Q: The target is the zinc uptake regulation protein from Alphaproteobacteria: MRSIKFETLLNYCVKSQKSLTPTRLMVYRTLDKNNKPISAYDIRNDINLHNKKDINISTIYRVLEFWIKLGLVHKISSLNKFLLCLEPKEKHIHMLNFCTKCEKVIETCNKVMGLNFTKVSLKLKFSVNTEKSIEIPVLCSDCK

The starting design is an 88-residue minibinder: MEDFGEDVIEYFRKLAKMKPEEFNKFKDAVLISLFQLAIELAKEKLTEKQKKEIEELLDKMEDKMSGYSPKAKKVFKKLKKAVEKNAQ

The two are predicted to dock like this:
Amino acid sequence: MRSIKFETLLNYCVKSQKSLTPTRLMVYRTLDKNNKPISAYDIRNDINLHNKKDINISTIYRVLEFWIKLGLVHKISSLNKFLLCLEPKEKHIHMLNFCTKCEKVIETCNKVMGLNFTKVSLKLKFSVNTEKSIEIPVLCSDCK
Amino acid sequence: MEDFGEDVIEYFRKLAKMKPEEFNKFKDAVLISLFQLAIELAKEKLTEKQKKEIEELLDKMEDKMSGYSPKAKKVFKKLKKAVEKNAQ
């Protein structure tokens, strides 16, 4: 799965009136080299090891919140782990199908899954929170 | 690790090759953000080889900066100093 290009990443930050700092870039790149969710502690350890830094965990969480707010990172709450969003331009509900054995993730959306929340949302007078994802535990074909 | 620096250098290579009409489409804020990132990386993350390459690329870009804001020009000069001082 491909992440967005550096130029696009820079533009996302600038459009939101934010800076692409070295720490923000380091966290993004750590997530980019992993195809499955990783914890904030593993992100910190990877950065500190490979950059000879002593960044604390609270900084990592703050950076992760920054990327989540921009729509470029997802948190899988049931795992307390994080991964890159592969469809950041989409303004629909992101669905994270994660394997409970190997933690491989397949990102889909409500449109691809044939789920339409508009009718129910209007009837029940609520709005879907697009800053959150729907987590779906699955078994991938390799772990079946 | 060198991937951070190489991503930034690759982008500078792209900017240096651009025709002025393409370059001038970049907003001040984009260039300022890029230059500030490069300044911070130059402190501890860029190798001497990478700093030297950025220095050369900045020289190729300098004439394209004339139409940008004073803030963008100031940050550009700061970046030139940051990579130039480390060329020794």

How does it sit?

A: Binder helix 1 lies against target F6, E7, L10, L25 and M26, with salt bridges to E7 and R29. Binder helix 3 covers target F6, L10, V14 and the stretch from L20 to P22. All structures and outcomes here are computed, not measured.

Q: Would you expect F4→Y + V8→G + L34→M to loosen the binder's hold?

A: Yes, the predicted hold loosens greatly, and no reliable pose remains. Binder F4 originally rests on target L25, M26 and R29, V8 on F6, and L34 on F6 and L10. Glycine removes packing and can destabilize a helix, but any of the three could be responsible.

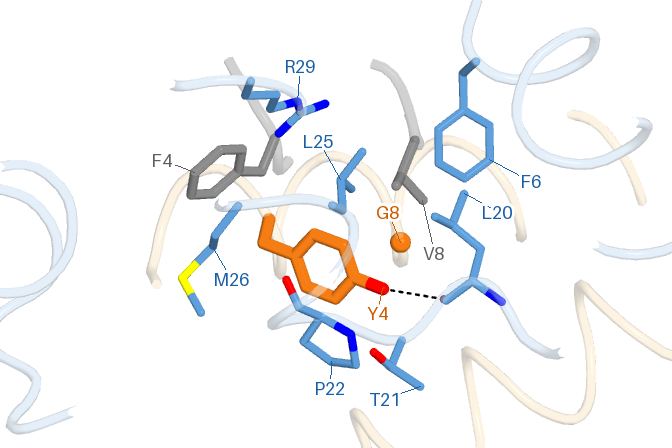
F4→Y and V8→G near target F6, L25, M26 and R29, with old side chains gray, new ones orange and target residues blue. Each close-up shows one of several predicted models, with close polar atoms joined by dashes; the text counts only contacts that most of the models share.

Q: What happens to binding in the D3→E + F4→V mutant?

A: It is predicted to rise, making this the current lead. In helix 1, glutamate keeps the salt bridge to target R29, while valine retains L25 and M26 but leaves R29. A smaller side chain may fit better, though neither substitution is tested alone.

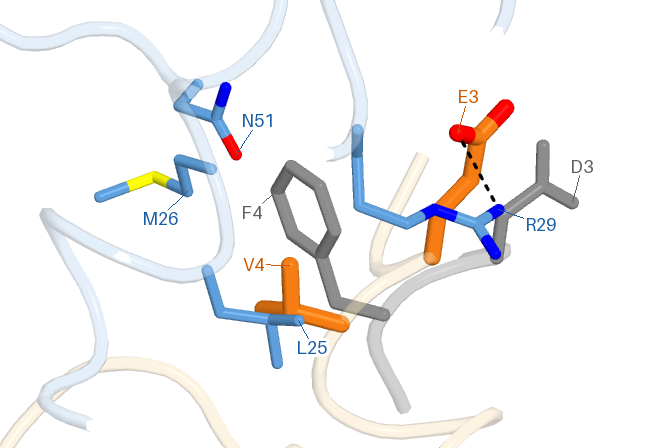
F4→V and D3→E near target L25, M26 and R29.

Q: Does binding survive V4→E + L37→I + L41→F intact?

A: No, predicted binding weakens severely, with no dependable pose. The current lead sets V4 against target L25 and M26, L37 against F6, L20, T21 and P22, and L41 against P22. Added charge or altered shape could each disturb these largely nonpolar contacts.

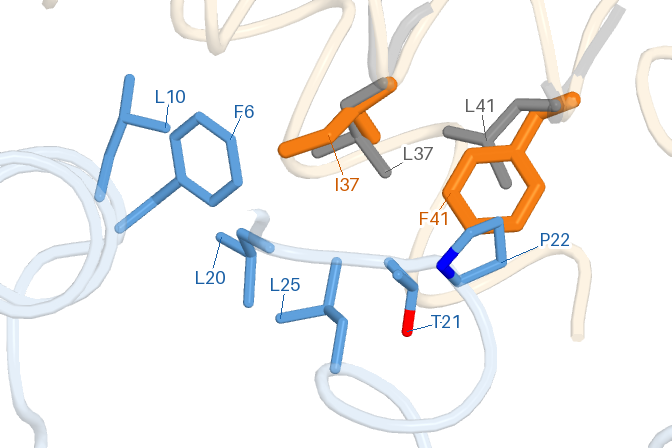
L37→I and L41→F laid onto the earlier pose, near target F6, L20, T21 and P22.

Q: Does S33→N weaken the interaction?

A: No, the modelled interaction tightens, and this becomes the current lead. Serine in helix 3 only grazes target L10, V14 and L20. Asparagine packs against those and S19, and hydrogen-bonds to the L20 backbone. Its longer reach and amide group probably explain the gain.

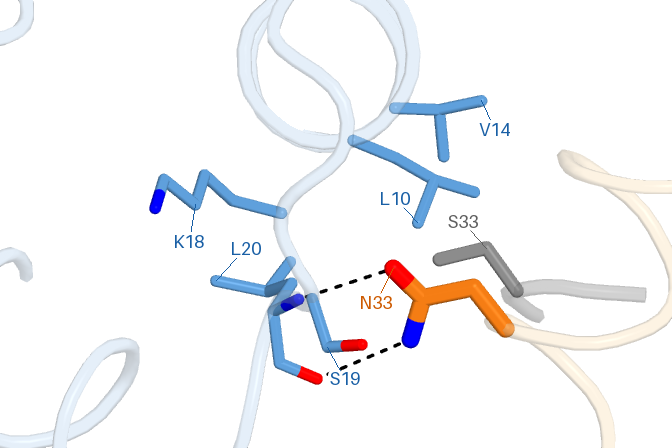
S33→N near target L10, V14, S19 and L20.

Q: Does V30→A + L37→Y + E40→D compromise binding relative to the current lead?

A: Yes, predicted binding declines. In helix 3, alanine keeps target V14 but loses L10, while tyrosine and aspartate retain their predecessors' partners. Binder Y11 gains target L10, but V4 loses L25 and V8 loses F6, suggesting that helix 1 shifts.

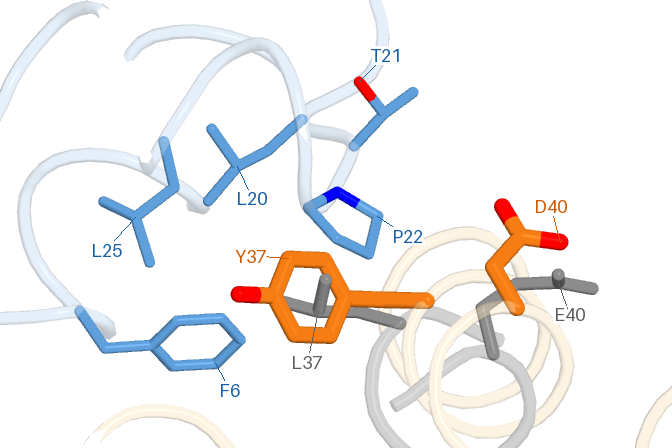
L37→Y and E40→D near target F6, L20, T21 and P22.

Q: Would you expect M61→I to loosen the hold?

A: No, the computed hold is about the same. Neither side chain at this helix 4 position makes lasting contact with the target.

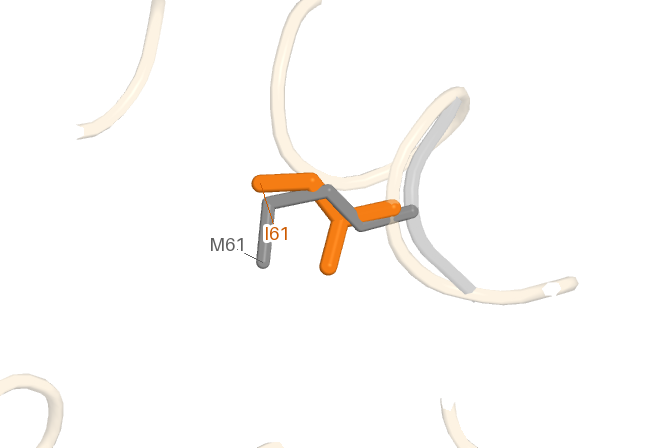
M61→I, with no target residue close enough to draw.

Q: What happens to binding with K43→E + T47→S?

A: It is expected to stay put. These positions, in helix 3 and the following loop, have no steady target partner before or after, which may be why even a charge reversal passes unnoticed.

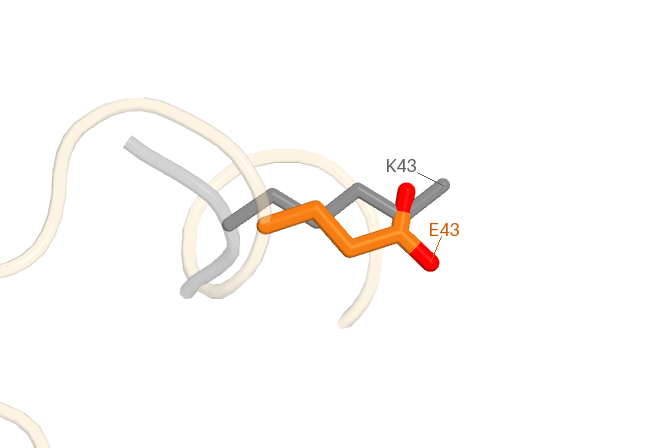
K43→E, with no target residue nearby.

Q: Does binding survive V30→F + L37→M + E44→W intact?

A: Yes, it is predicted to be roughly level, so the current lead stays. Phenylalanine trades target V14 for E7 and N11 while keeping L10, and flexible methionine preserves leucine's contacts. In the loop, tryptophan replaces a salt bridge to target K53 with packing on P22, M26 and K53. Binder D7 loses target F6 and K45 loses N51, so gains and losses may cancel.

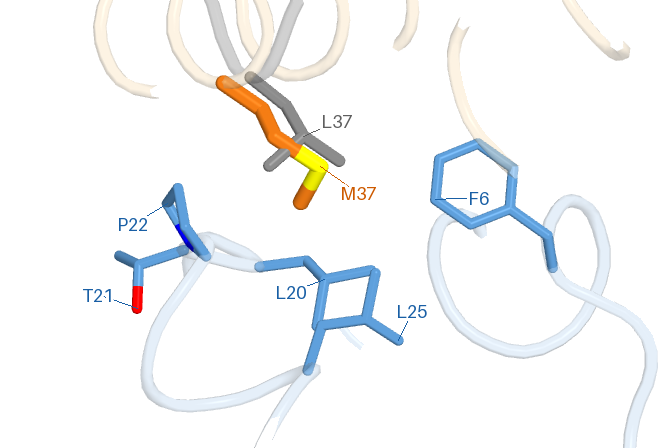
L37→M near target F6, L20, T21 and P22.

Q: Does L37→R weaken the interaction?

A: Yes, drastically in the prediction, which finds no trustworthy pose. Leucine nestles among target F6, L20, T21 and P22, a mostly nonpolar patch that probably cannot accommodate a long, charged side chain.

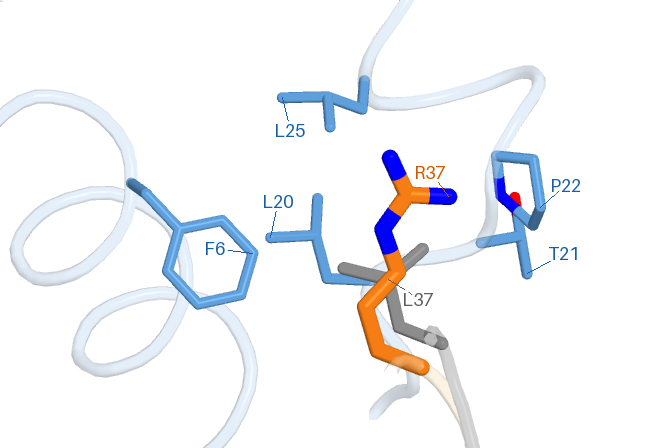
L37→R near target F6, L20, T21 and P22.

Q: Does A29→Y compromise binding relative to the current lead?

A: Yes, predicted binding falls sharply. Alanine in helix 3 just brushes target V14. Tyrosine packs against it, and binder N33 gains a hydrogen bond to target S19, but binder V30 loses both L10 and V14. The ring may wedge its neighbor away from the target.

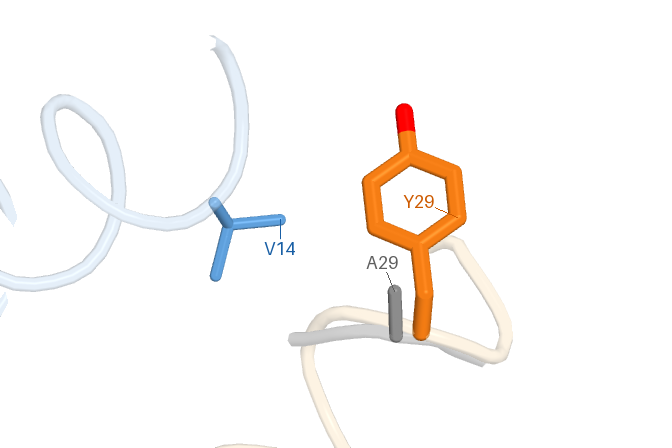
A29→Y beside target V14.

Q: Would you expect A29→N + L37→T to loosen the hold?

A: Yes, the modelled hold is much looser. Asparagine packs on target V14, while threonine exchanges leucine's broad packing for a hydrogen bond to the L20 backbone. Binder N33 gains a bond to the target K18 backbone and M1 reaches M26, but K45 loses N51. Lost nonpolar packing or crowding at position 29 could outweigh the new bonds.

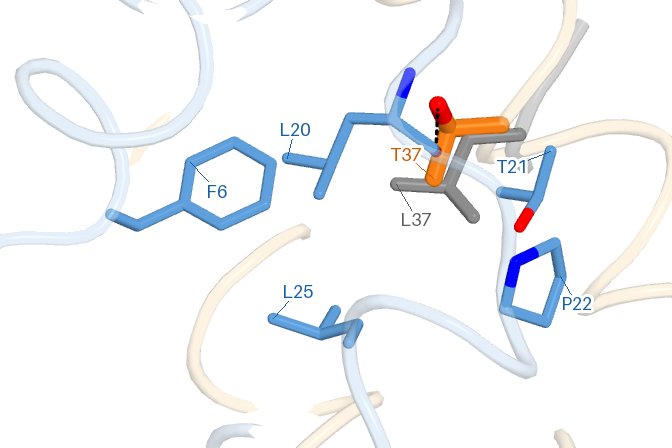
L37→T near target F6, L20, T21 and P22.

Q: What happens to binding with D7→F + L34→H + E40→R?

A: It is predicted to drop steeply, leaving no convincing pose. Phenylalanine cannot form binder D7's salt bridge to target R29, histidine brings polarity where L34 meets target F6, and arginine reverses the charge beside target P22. Their effects cannot be separated.

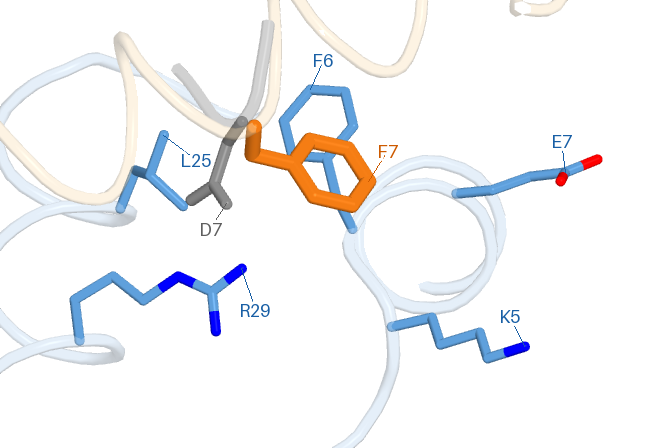
D7→F laid onto the earlier pose, near target F6, L25 and R29.

Q: Does binding survive M1→S + E3→R + Y11→F intact?

A: Yes, and predicted binding improves, giving a new current lead. Serine drops a faint contact with target H50. Binder E3, by now only skimming target K33, becomes an arginine that packs on R29 despite their like charges. Phenylalanine keeps target F6 and E7 and adds L10, while binder F26 gains E7. Better nonpolar packing is plausible, but no substitution earns sole credit.

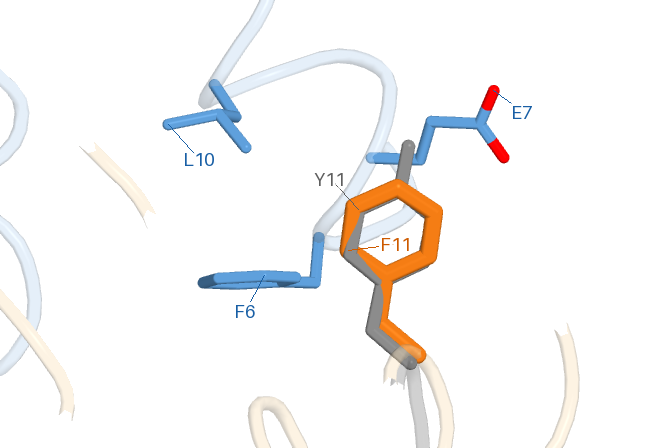
Y11→F near target F6, E7 and L10.

Q: Does D7→E + F11→Y + A42→L weaken the interaction?

A: No, the computed interaction is essentially unaffected, and the current lead stands. Glutamate keeps target F6 and the R29 salt bridge, and position 42 in helix 3 stays clear of the target. Tyrosine loses target L10 and binder R3 leaves R29, so neither contact looks essential.

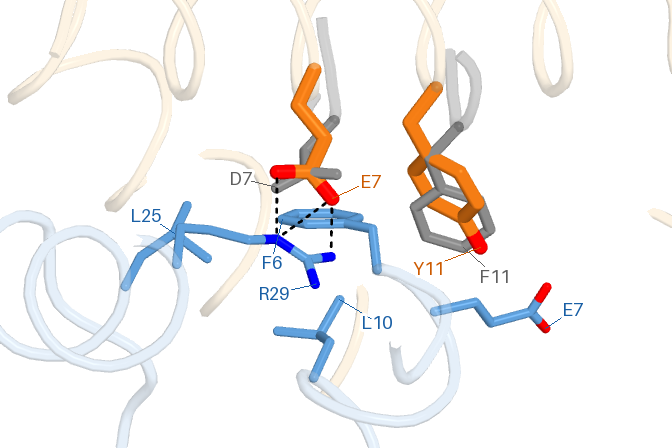
F11→Y and D7→E near target F6, E7, L10 and R29.

Q: Does R3→E + D7→E compromise binding relative to the current lead?

A: No, it is predicted to roughly match it, without displacing it. Position 3 lets go of target R29, while glutamate at 7 keeps F6 and the salt bridge and also packs on R29. Binder F11 loses target L10. Either acid seems to serve at 7.

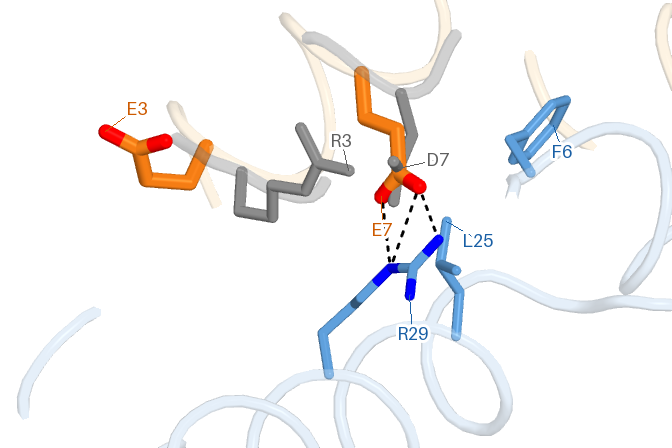
D7→E and R3→E near target F6, L25 and R29.

Q: Would you expect D7→V + V30→W + L41→Q to loosen the hold?

A: Yes, the predicted hold loosens greatly. Valine touches target F6 and R29 but forfeits the salt bridge. Tryptophan keeps target L10, leaves V14, reaches E7 and hydrogen-bonds to N11, while glutamine scarcely reaches P22, where leucine packs. Binder R3 also loses target R29, and V8 loses F6. These losses probably outweigh the new contacts.

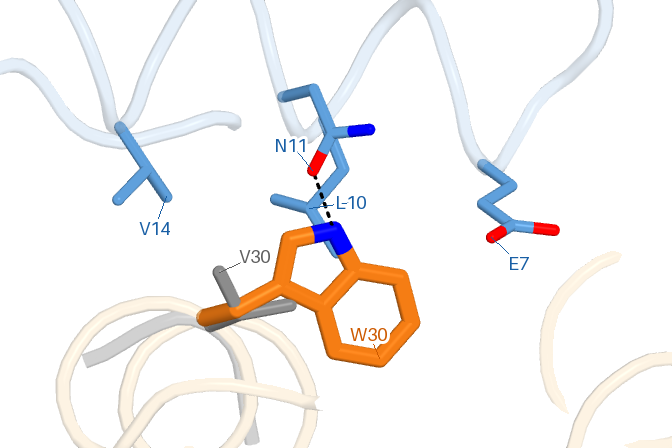
V30→W near target E7, L10, N11 and V14.

Q: Which design is best overall?

A: The one carrying M1→S + D3→R + F4→V + Y11→F + S33→N, predicted to bind far better than the start, with a confidently modelled interface: SERVGEDVIEFFRKLAKMKPEEFNKFKDAVLINLFQLAIELAKEKLTEKQKKEIEELLDKMEDKMSGYSPKAKKVFKKLKKAVEKNAQ

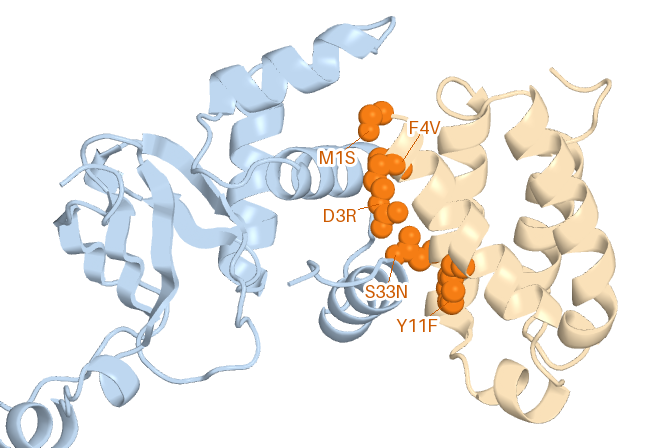
The final complex, with the target pale blue, the binder pale orange and side chains that differ from the start as orange spheres.

Q: What does this target want from a binder?

A: The predictions favor nonpolar coverage from two helices: binder V4 on target L25 and M26, V8 and L34 on F6, an aromatic ring at 11 against F6 and E7, V30 on L10 and V14, and L41 on P22. Binder position 37 suits leucine, or perhaps methionine, against target F6 and L20 to P22.

Among polar contacts, they favor asparagine at binder 33, bonded to the target L20 backbone, and an acid at binder 7, paired with target R29. Binder K14 also pairs with target E7, though it is never varied.

The clearest things to avoid are arginine at binder 37 and a bulky ring at 29, where alanine fares best. Losing the acid at 7 or making the nonpolar positions polar also looks unfavorable, though that evidence comes from combined substitutions.